Engineer: The target is an S24/S26 family peptidase from a Candidatus Saccharibacteria bacterium: MKSQRFSGLPKKAKEAHIFIVRRVVGRSMYPKLSPGQILLASPLFKRLRPGQVVIVNHHGKEKVKRIERIEKGHIFVVGDNLLASTDSRHFGWLRQADVVARVYWPKLTK

The starting binder is an antibody Fv: VH: QVQLQESGPGLVKPSQTLSLTCSFSGFSLSNSSYDMGWIRQPSGKGLEWLAHISYFDTKYYNPSLKSRLTISKDTSKNQVSLKITSVTAADTAVYFCARLQFRRAAITDWGQGTLVTVSS VL: DIQMTQSTSSLSASVGDRVTITCRASQDISIYLSWYQQKPGKAVKLLIYYARKLQSGVPSRFSGSGSGTDYTLTISSLQQEDFATYFCLQSYDDSLTFGQGTKLEIK

Predicted complex (target, then binder):
Amino acid sequence: MKSQRFSGLPKKAKEAHIFIVRRVVGRSMYPKLSPGQILLASPLFKRLRPGQVVIVNHHGKEKVKRIERIEKGHIFVVGDNLLASTDSRHFGWLRQADVVARVYWPKLTK
Amino acid sequence: QVQLQESGPGLVKPSQTLSLTCSFSGFSLSNSSYDMGWIRQPSGKGLEWLAHISYFDTKYYNPSLKSRLTISKDTSKNQVSLKITSVTAADTAVYFCARLQFRRAAITDWGQGTLVTVSS
Amino acid sequence: DIQMTQSTSSLSASVGDRVTITCRASQDISIYLSWYQQKPGKAVKLLIYYARKLQSGVPSRFSGSGSGTDYTLTISSLQQEDFATYFCLQSYDDSLTFGQGTKLEIK
């Protein structure tokens, strides 16, 4: 199962309490996120800030990364495992619209 | 192939504005993979970062000097510039242009530096 | 503000020696640490990035190590051209902070 949600939550766009469940693949956020670990994230986030962990869509693939910079509607995302991560250092800036969800659990302070 | 060339006044009087320009070749500012910036070194002393500017024109300044610094760029001329207002003898230094590459999180390219002396 | 400390300001050594230069950060900088070589009359040169990655064109006698707050640059067999001043730099936050430098001199 790729996703886990509470049934009965409002399904309209911009619902404040919609959470999605994702399983970590790869080691780009290791050791704070291990392969196979569960994340809770929400597509209903208000304002993105540097230091937050997000799920982004890059070329049709979801990737979990940390926001390093936000400039002019763009984000620069980097994996915490700097030597094992392929991220904005390699493929450049993403638009904020490429953010699928903000990760709320586990708590991931930089 | 990458070249950075600083140009400055050589001598500036106290209280005036110091203006520096870096002209470069071998790359273009239309690439969002790096920042351009300025570092200085007083004679016999360590290196001090002053400022850098991103592709999106976001400006980052050394907090201790922020009120006196202005960084800008001209993409069509392949130039980045720095102004320092209200200079004193403490601003006498060699000034370096620098390119910070995101892939390495490091300064990969430095100019040779230009000496600026603040003296009456 | 992140402070970088190179506790040794000057170091004397002979050609062929193994030399170690240290750099300490005031907080964890997660290997956002690079090493530079400065010689009079020459442009400053990047040696090591991400604490331990060798920059292209830098001789393999240079190596870096460390994590967290403590980092080292090692020259395994000192050559005549290696006498210079060496700086570390943190790039962890939006402010760039250099160590004070370590001057490597001929004994």

How does it sit?

Analyst: Every structure and binding effect here is computed, not measured. Numbering is sequential along each chain, with H: and L: marking the binder's heavy and light chains; unprefixed residues are the target's.

H:Asp35 forms a salt bridge with Arg69, while H:Ser54, H:Thr58 and H:Tyr60 hydrogen-bond to Glu71. H:Phe56 and H:Phe102 both lie against Trp93. The light chain covers Leu82 and Leu83 and reaches Glu68, Arg89 and Lys110.

Engineer: The first round changes H: serine 32 to proline. Would binding suffer?

Analyst: Yes, predicted binding suffers. This CDR-H1 serine hydrogen-bonds to Trp93 through its backbone. Proline rests against Trp93 but loses that bond, and L:Tyr50 loses its bond to Arg89. Proline constrains the backbone and has no amide hydrogen, which may suit this spot poorly. The start remains the running best.

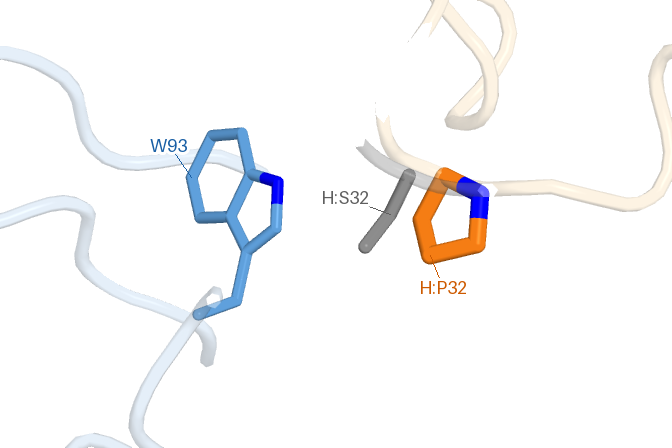
H: serine 32 to proline beside Trp93, with the old side chain gray, the new one orange and the target blue. The close-ups each come from a single predicted structure, whose polar contacts are dashed; some don't hold up in repeat predictions, and the text doesn't count them.

Engineer: What's the effect of L: arginine 52 to tyrosine?

Analyst: Negative, as modelled. The CDR-L2 arginine only grazes Leu83. Tyrosine settles against it, but L:Tyr50 loses its own contact with that leucine, so the ring may simply trade one contact for another.

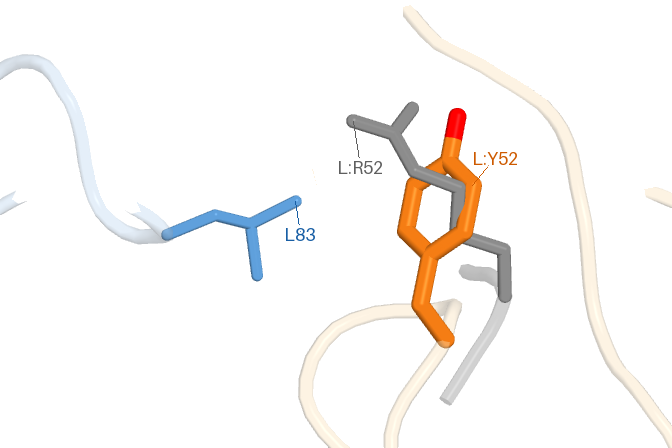
L: arginine 52 to tyrosine, with target Leu83.

Engineer: Is H: serine 54 to arginine affinity-enhancing, affinity-reducing or neutral?

Analyst: Strongly affinity-reducing, by prediction. The CDR-H2 serine hydrogen-bonds to Glu71, on a target strand. Arginine might seem a natural partner for glutamate, yet the variant has no reliable bound arrangement. There may be too little room for it.

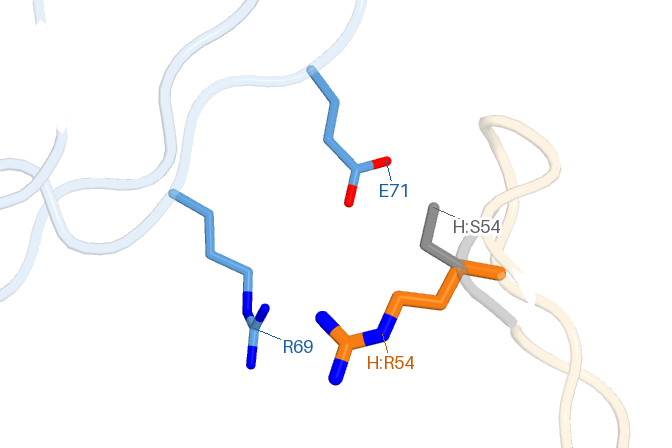
H: serine 54 to arginine, with target Arg69 and Glu71.

Engineer: Would binding suffer on changing L: serine 30 to aspartate?

Analyst: Yes, it is predicted to suffer badly. This CDR-L1 serine just brushes Leu82, and with aspartate the binder cannot be placed with confidence. So light a contact doesn't explain so large a loss.

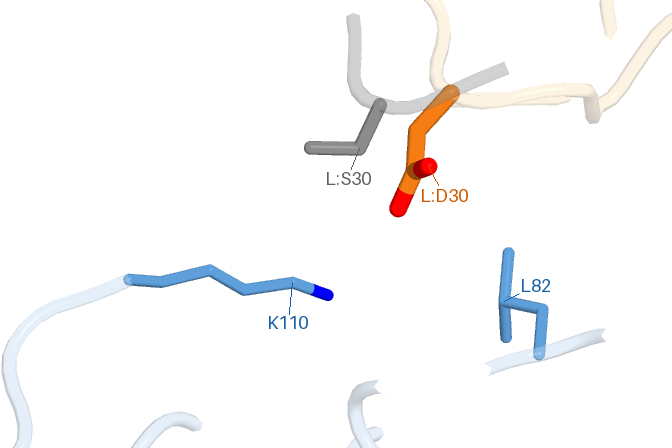
L: serine 30 to aspartate, with target Leu82 and Lys110.

Engineer: What's the effect of H: arginine 103 to isoleucine?

Analyst: Negative, in the prediction. The CDR-H3 arginine skims Arg89 and His90 on a target helix. Isoleucine makes closer contact with Arg89, but L:Tyr32 loses its hydrogen bond to Glu68, which may outweigh the local gain.

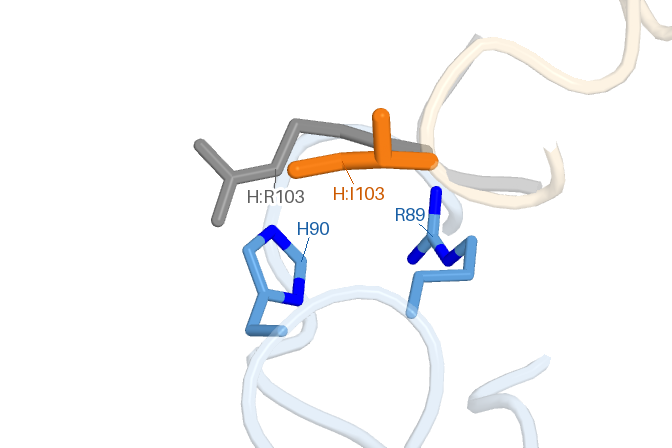
H: arginine 103 to isoleucine, with target Arg89 and His90.

Engineer: How would you classify H: serine 32 to phenylalanine?

Analyst: Affinity-reducing, as computed. The ring lies against Phe91, Gly92 and Trp93, but the backbone bond to Trp93 disappears, as it does with proline. Both substitutions suggest that the bond is worth more than added packing here.

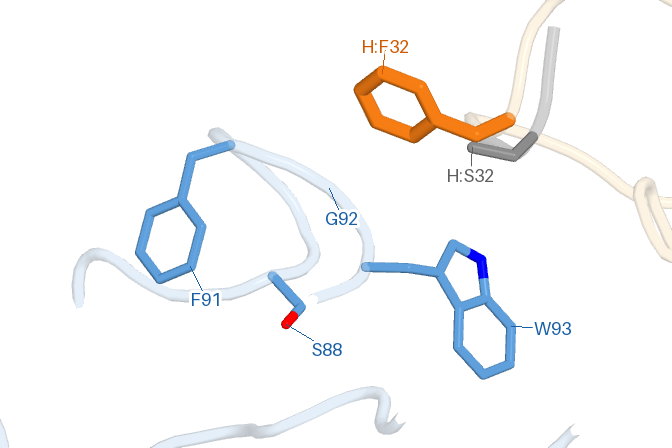
H: serine 32 to phenylalanine, with target Ser88, Phe91, Gly92 and Trp93.

Engineer: If a round changes H: tyrosine 60 to glutamate, does binding suffer?

Analyst: Yes, modelled binding falls sharply. The CDR-H2 tyrosine leans on Arg69 and hydrogen-bonds to Glu71. Glutamate holds no lasting contact, and the contacts of H:Phe102 with Trp93 and L:Tyr92 with Lys110 also go. Losing the ring and bringing a negative charge toward Glu71 probably both hurt.

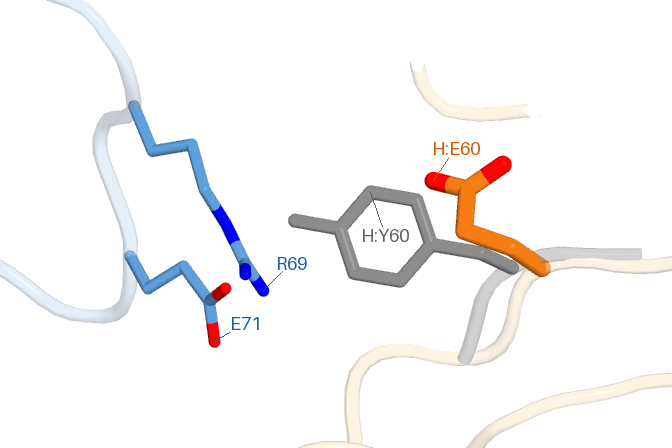
H: tyrosine 60 to glutamate, with target Arg69 and Glu71.

Engineer: Briefly, what's the effect of H: aspartate 35 to glycine?

Analyst: Strongly negative, by prediction. Glycine removes the CDR-H1 carboxylate that pairs with Arg69, and no dependable complex emerges. That suggests the salt bridge is an anchor, though glycine could also loosen the loop.

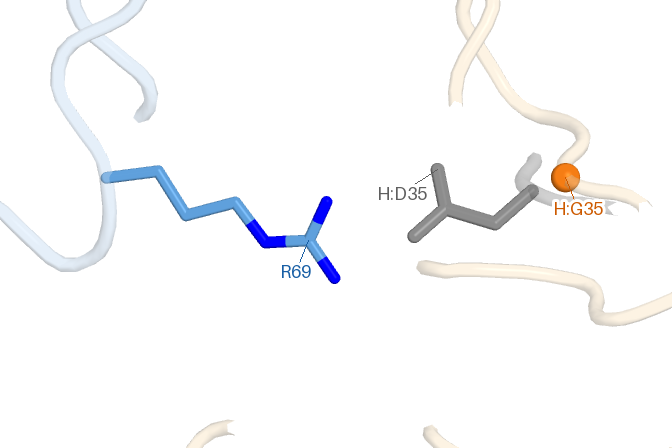
H: aspartate 35 to glycine, laid onto the earlier design's pose, with target Arg69.

Engineer: Classify H: serine 54 to tyrosine.

Analyst: Expected to be strongly affinity-reducing. In place of serine's bond to Glu71, there is again no trustworthy binding geometry. Arginine and tyrosine differ in charge but are both large, which points toward crowding. The running best is still the start.

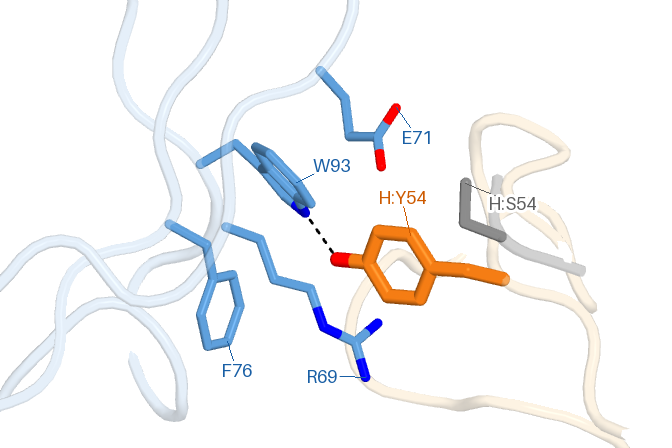
H: serine 54 to tyrosine, with target Arg69, Glu71, Phe76 and Trp93.

Engineer: Would binding suffer with H: phenylalanine 102 to leucine?

Analyst: No, predicted binding actually improves. The CDR-H3 phenylalanine sits against Arg69, Phe76 and Trp93, and leucine keeps the aromatic partners. H:Arg103 now presses against Arg89 and L:Tyr32 against Glu68, although L:Tyr50 loses its bond to Arg89. A smaller side chain that is still fully hydrophobic may let its neighbours settle closer. This becomes the running best.

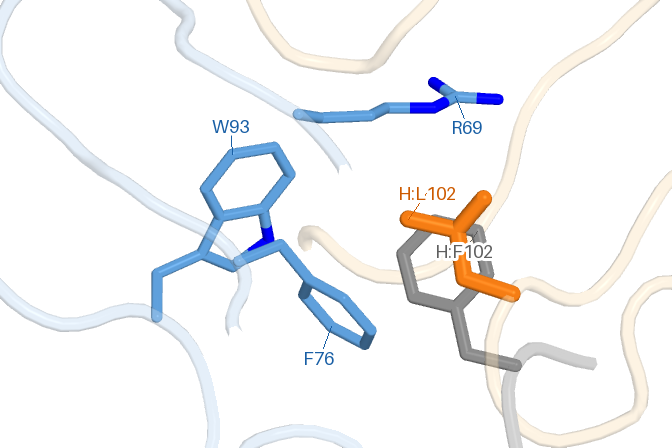
H: phenylalanine 102 to leucine, with target Arg69, Phe76 and Trp93.

Engineer: On that background, what's the effect of L: tyrosine 50 to arginine?

Analyst: Strongly negative, as modelled. This CDR-L2 tyrosine lies against Leu82 and Arg89, whereas the arginine variant finds no convincing placement. Replacing an aromatic surface with a positive charge near Arg89 plausibly costs packing and adds repulsion. The tyrosine stays.

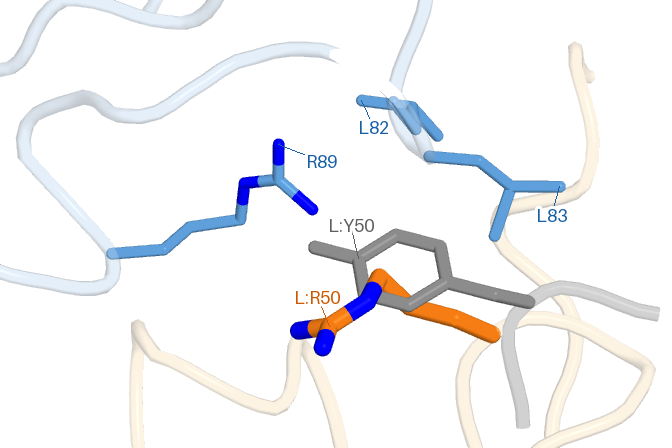
L: tyrosine 50 to arginine, with target Leu82, Leu83 and Arg89.

Engineer: Which class does H: serine 33 to tyrosine fall into?

Analyst: Affinity-enhancing, by prediction. The CDR-H1 serine has no consistent contact with the target. Tyrosine reaches Phe76, Arg89 and Gly92 and hydrogen-bonds to the backbones of Ser88 and Gly92. H:Arg103 also gains a bond to the Arg89 backbone. A ring with a polar tip seems to suit this unused surface, where an aromatic side chain lies near available backbone groups. It joins H:Leu102 in the running best.

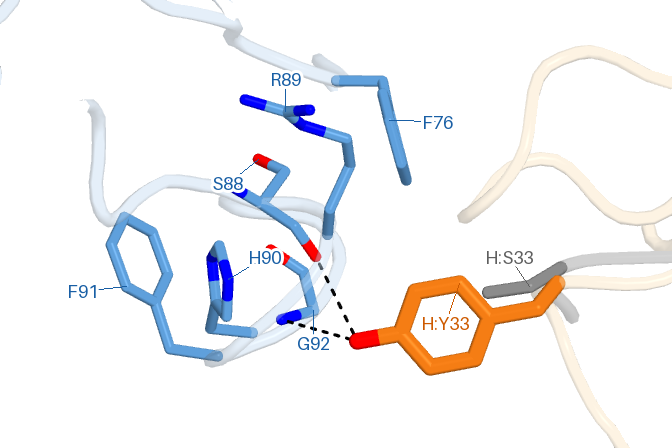
H: serine 33 to tyrosine, with target Phe76 and Ser88 through Gly92.

Engineer: Would binding suffer from L: arginine 52 to tryptophan?

Analyst: Yes, the computed loss is large. In the running best, arginine already rests on Leu83, and tryptophan does the same. Meanwhile L:Lys53 loses Leu83, and H:Tyr33 loses its Ser88 bond and its Arg89 contact, though H:Thr58 gains a bond to Glu71. As with tyrosine here, a ring appears to displace a neighbour from Leu83. Arginine is kept.

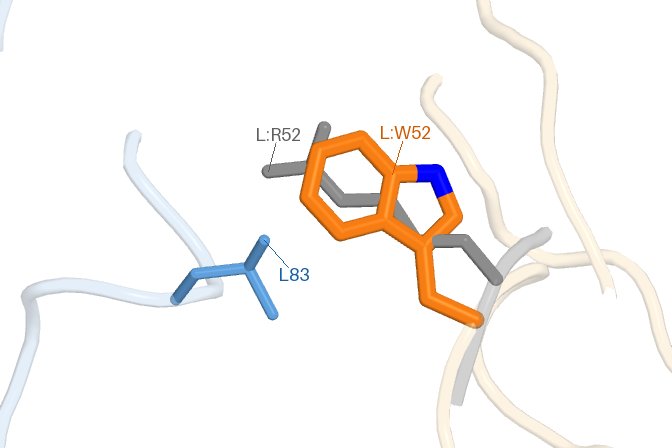
L: arginine 52 to tryptophan, with target Leu83.

Engineer: What's the effect of H: serine 54 to glycine?

Analyst: Positive, in the prediction. Glycine gives up serine's bond to Glu71 and has only glancing contact with it and Arg69. However, the backbone of H:Phe56 now bonds to Glu71. H:Asp35 also comes close to Glu71, an unfavorable pairing of like charges that is apparently tolerated. Removing the side chain may let the loop approach more closely, consistent with the large losses for bulky residues. The substitution enters the running best.

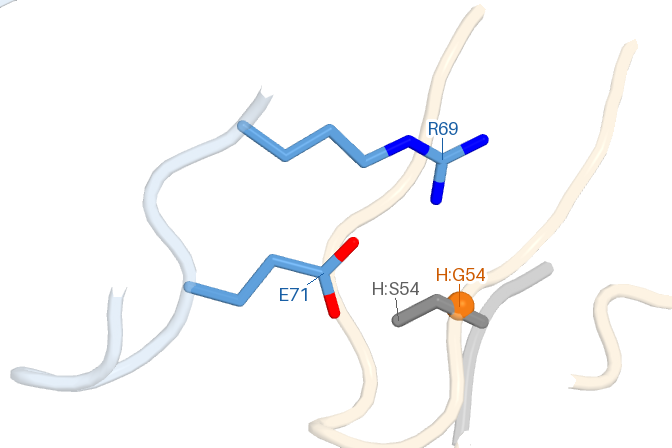
H: serine 54 to glycine, with target Arg69 and Glu71.

Engineer: Classify H: leucine 102 to threonine.

Analyst: Strongly affinity-reducing, as modelled. In the running best, leucine contacts Arg69, Phe76 and Trp93. Threonine meets Phe76 and Arg89, and the binder shifts. H:Ser32 loses its Trp93 bond, while H:Tyr33 loses Phe76 and its Ser88 bond and picks up Trp93. New bonds from H:Thr58 to Glu71 and H:Tyr60 to Arg69 don't appear to compensate. Threonine is probably too small and polar for this patch, so leucine stays.

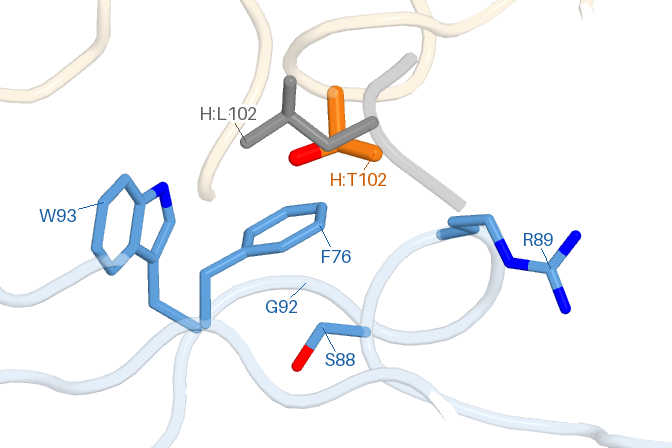
H: leucine 102 to threonine, with the old binder laid onto the new pose beside target Phe76, Ser88, Arg89, Gly92 and Trp93.

Engineer: Which design is best overall?

Analyst: The one combining H: phenylalanine 102 to leucine, H: serine 33 to tyrosine and H: serine 54 to glycine. It is predicted to bind far better than the start, and its interface is modelled with confidence.

Its sequence is: VH: QVQLQESGPGLVKPSQTLSLTCSFSGFSLSNSYYDMGWIRQPSGKGLEWLAHIGYFDTKYYNPSLKSRLTISKDTSKNQVSLKITSVTAADTAVYFCARLQLRRAAITDWGQGTLVTVSS VL: DIQMTQSTSSLSASVGDRVTITCRASQDISIYLSWYQQKPGKAVKLLIYYARKLQSGVPSRFSGSGSGTDYTLTISSLQQEDFATYFCLQSYDDSLTFGQGTKLEIK

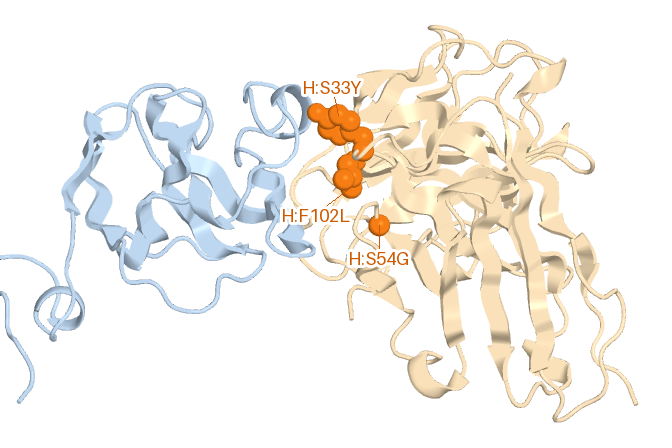
The whole final complex, with the target pale blue, the binder pale orange and the side chains that differ from the start as orange spheres.

Engineer: What does this target want from a binder?

Analyst: Around Phe76 and Trp93, the predictions favor hydrophobic cover: leucine at H:102, the ring of H:Phe56, and a tyrosine at H:33 that also bonds to the target's backbone. At Arg69 and Glu71, they favor the negative charge of H:Asp35, the ring and hydroxyl of H:Tyr60, and minimal bulk at H:54, where glycine does best of those tried. On the light chain, L:Ile31, L:Tyr32 and L:Tyr50 supply nonpolar surface for the Leu82 and Leu83 loop, with the long side chains of L:Arg52 and L:Lys53 alongside.

They disfavor large residues at H:54, aromatics at L:52, threonine at H:102, isoleucine at H:103, and new charges at L:30, L:50 or H:60. They also argue against giving up the H:Asp35 salt bridge or the H:Ser32 backbone bond. Added bulk pays off in these predictions where it reaches unused surface and leaves the existing contacts intact.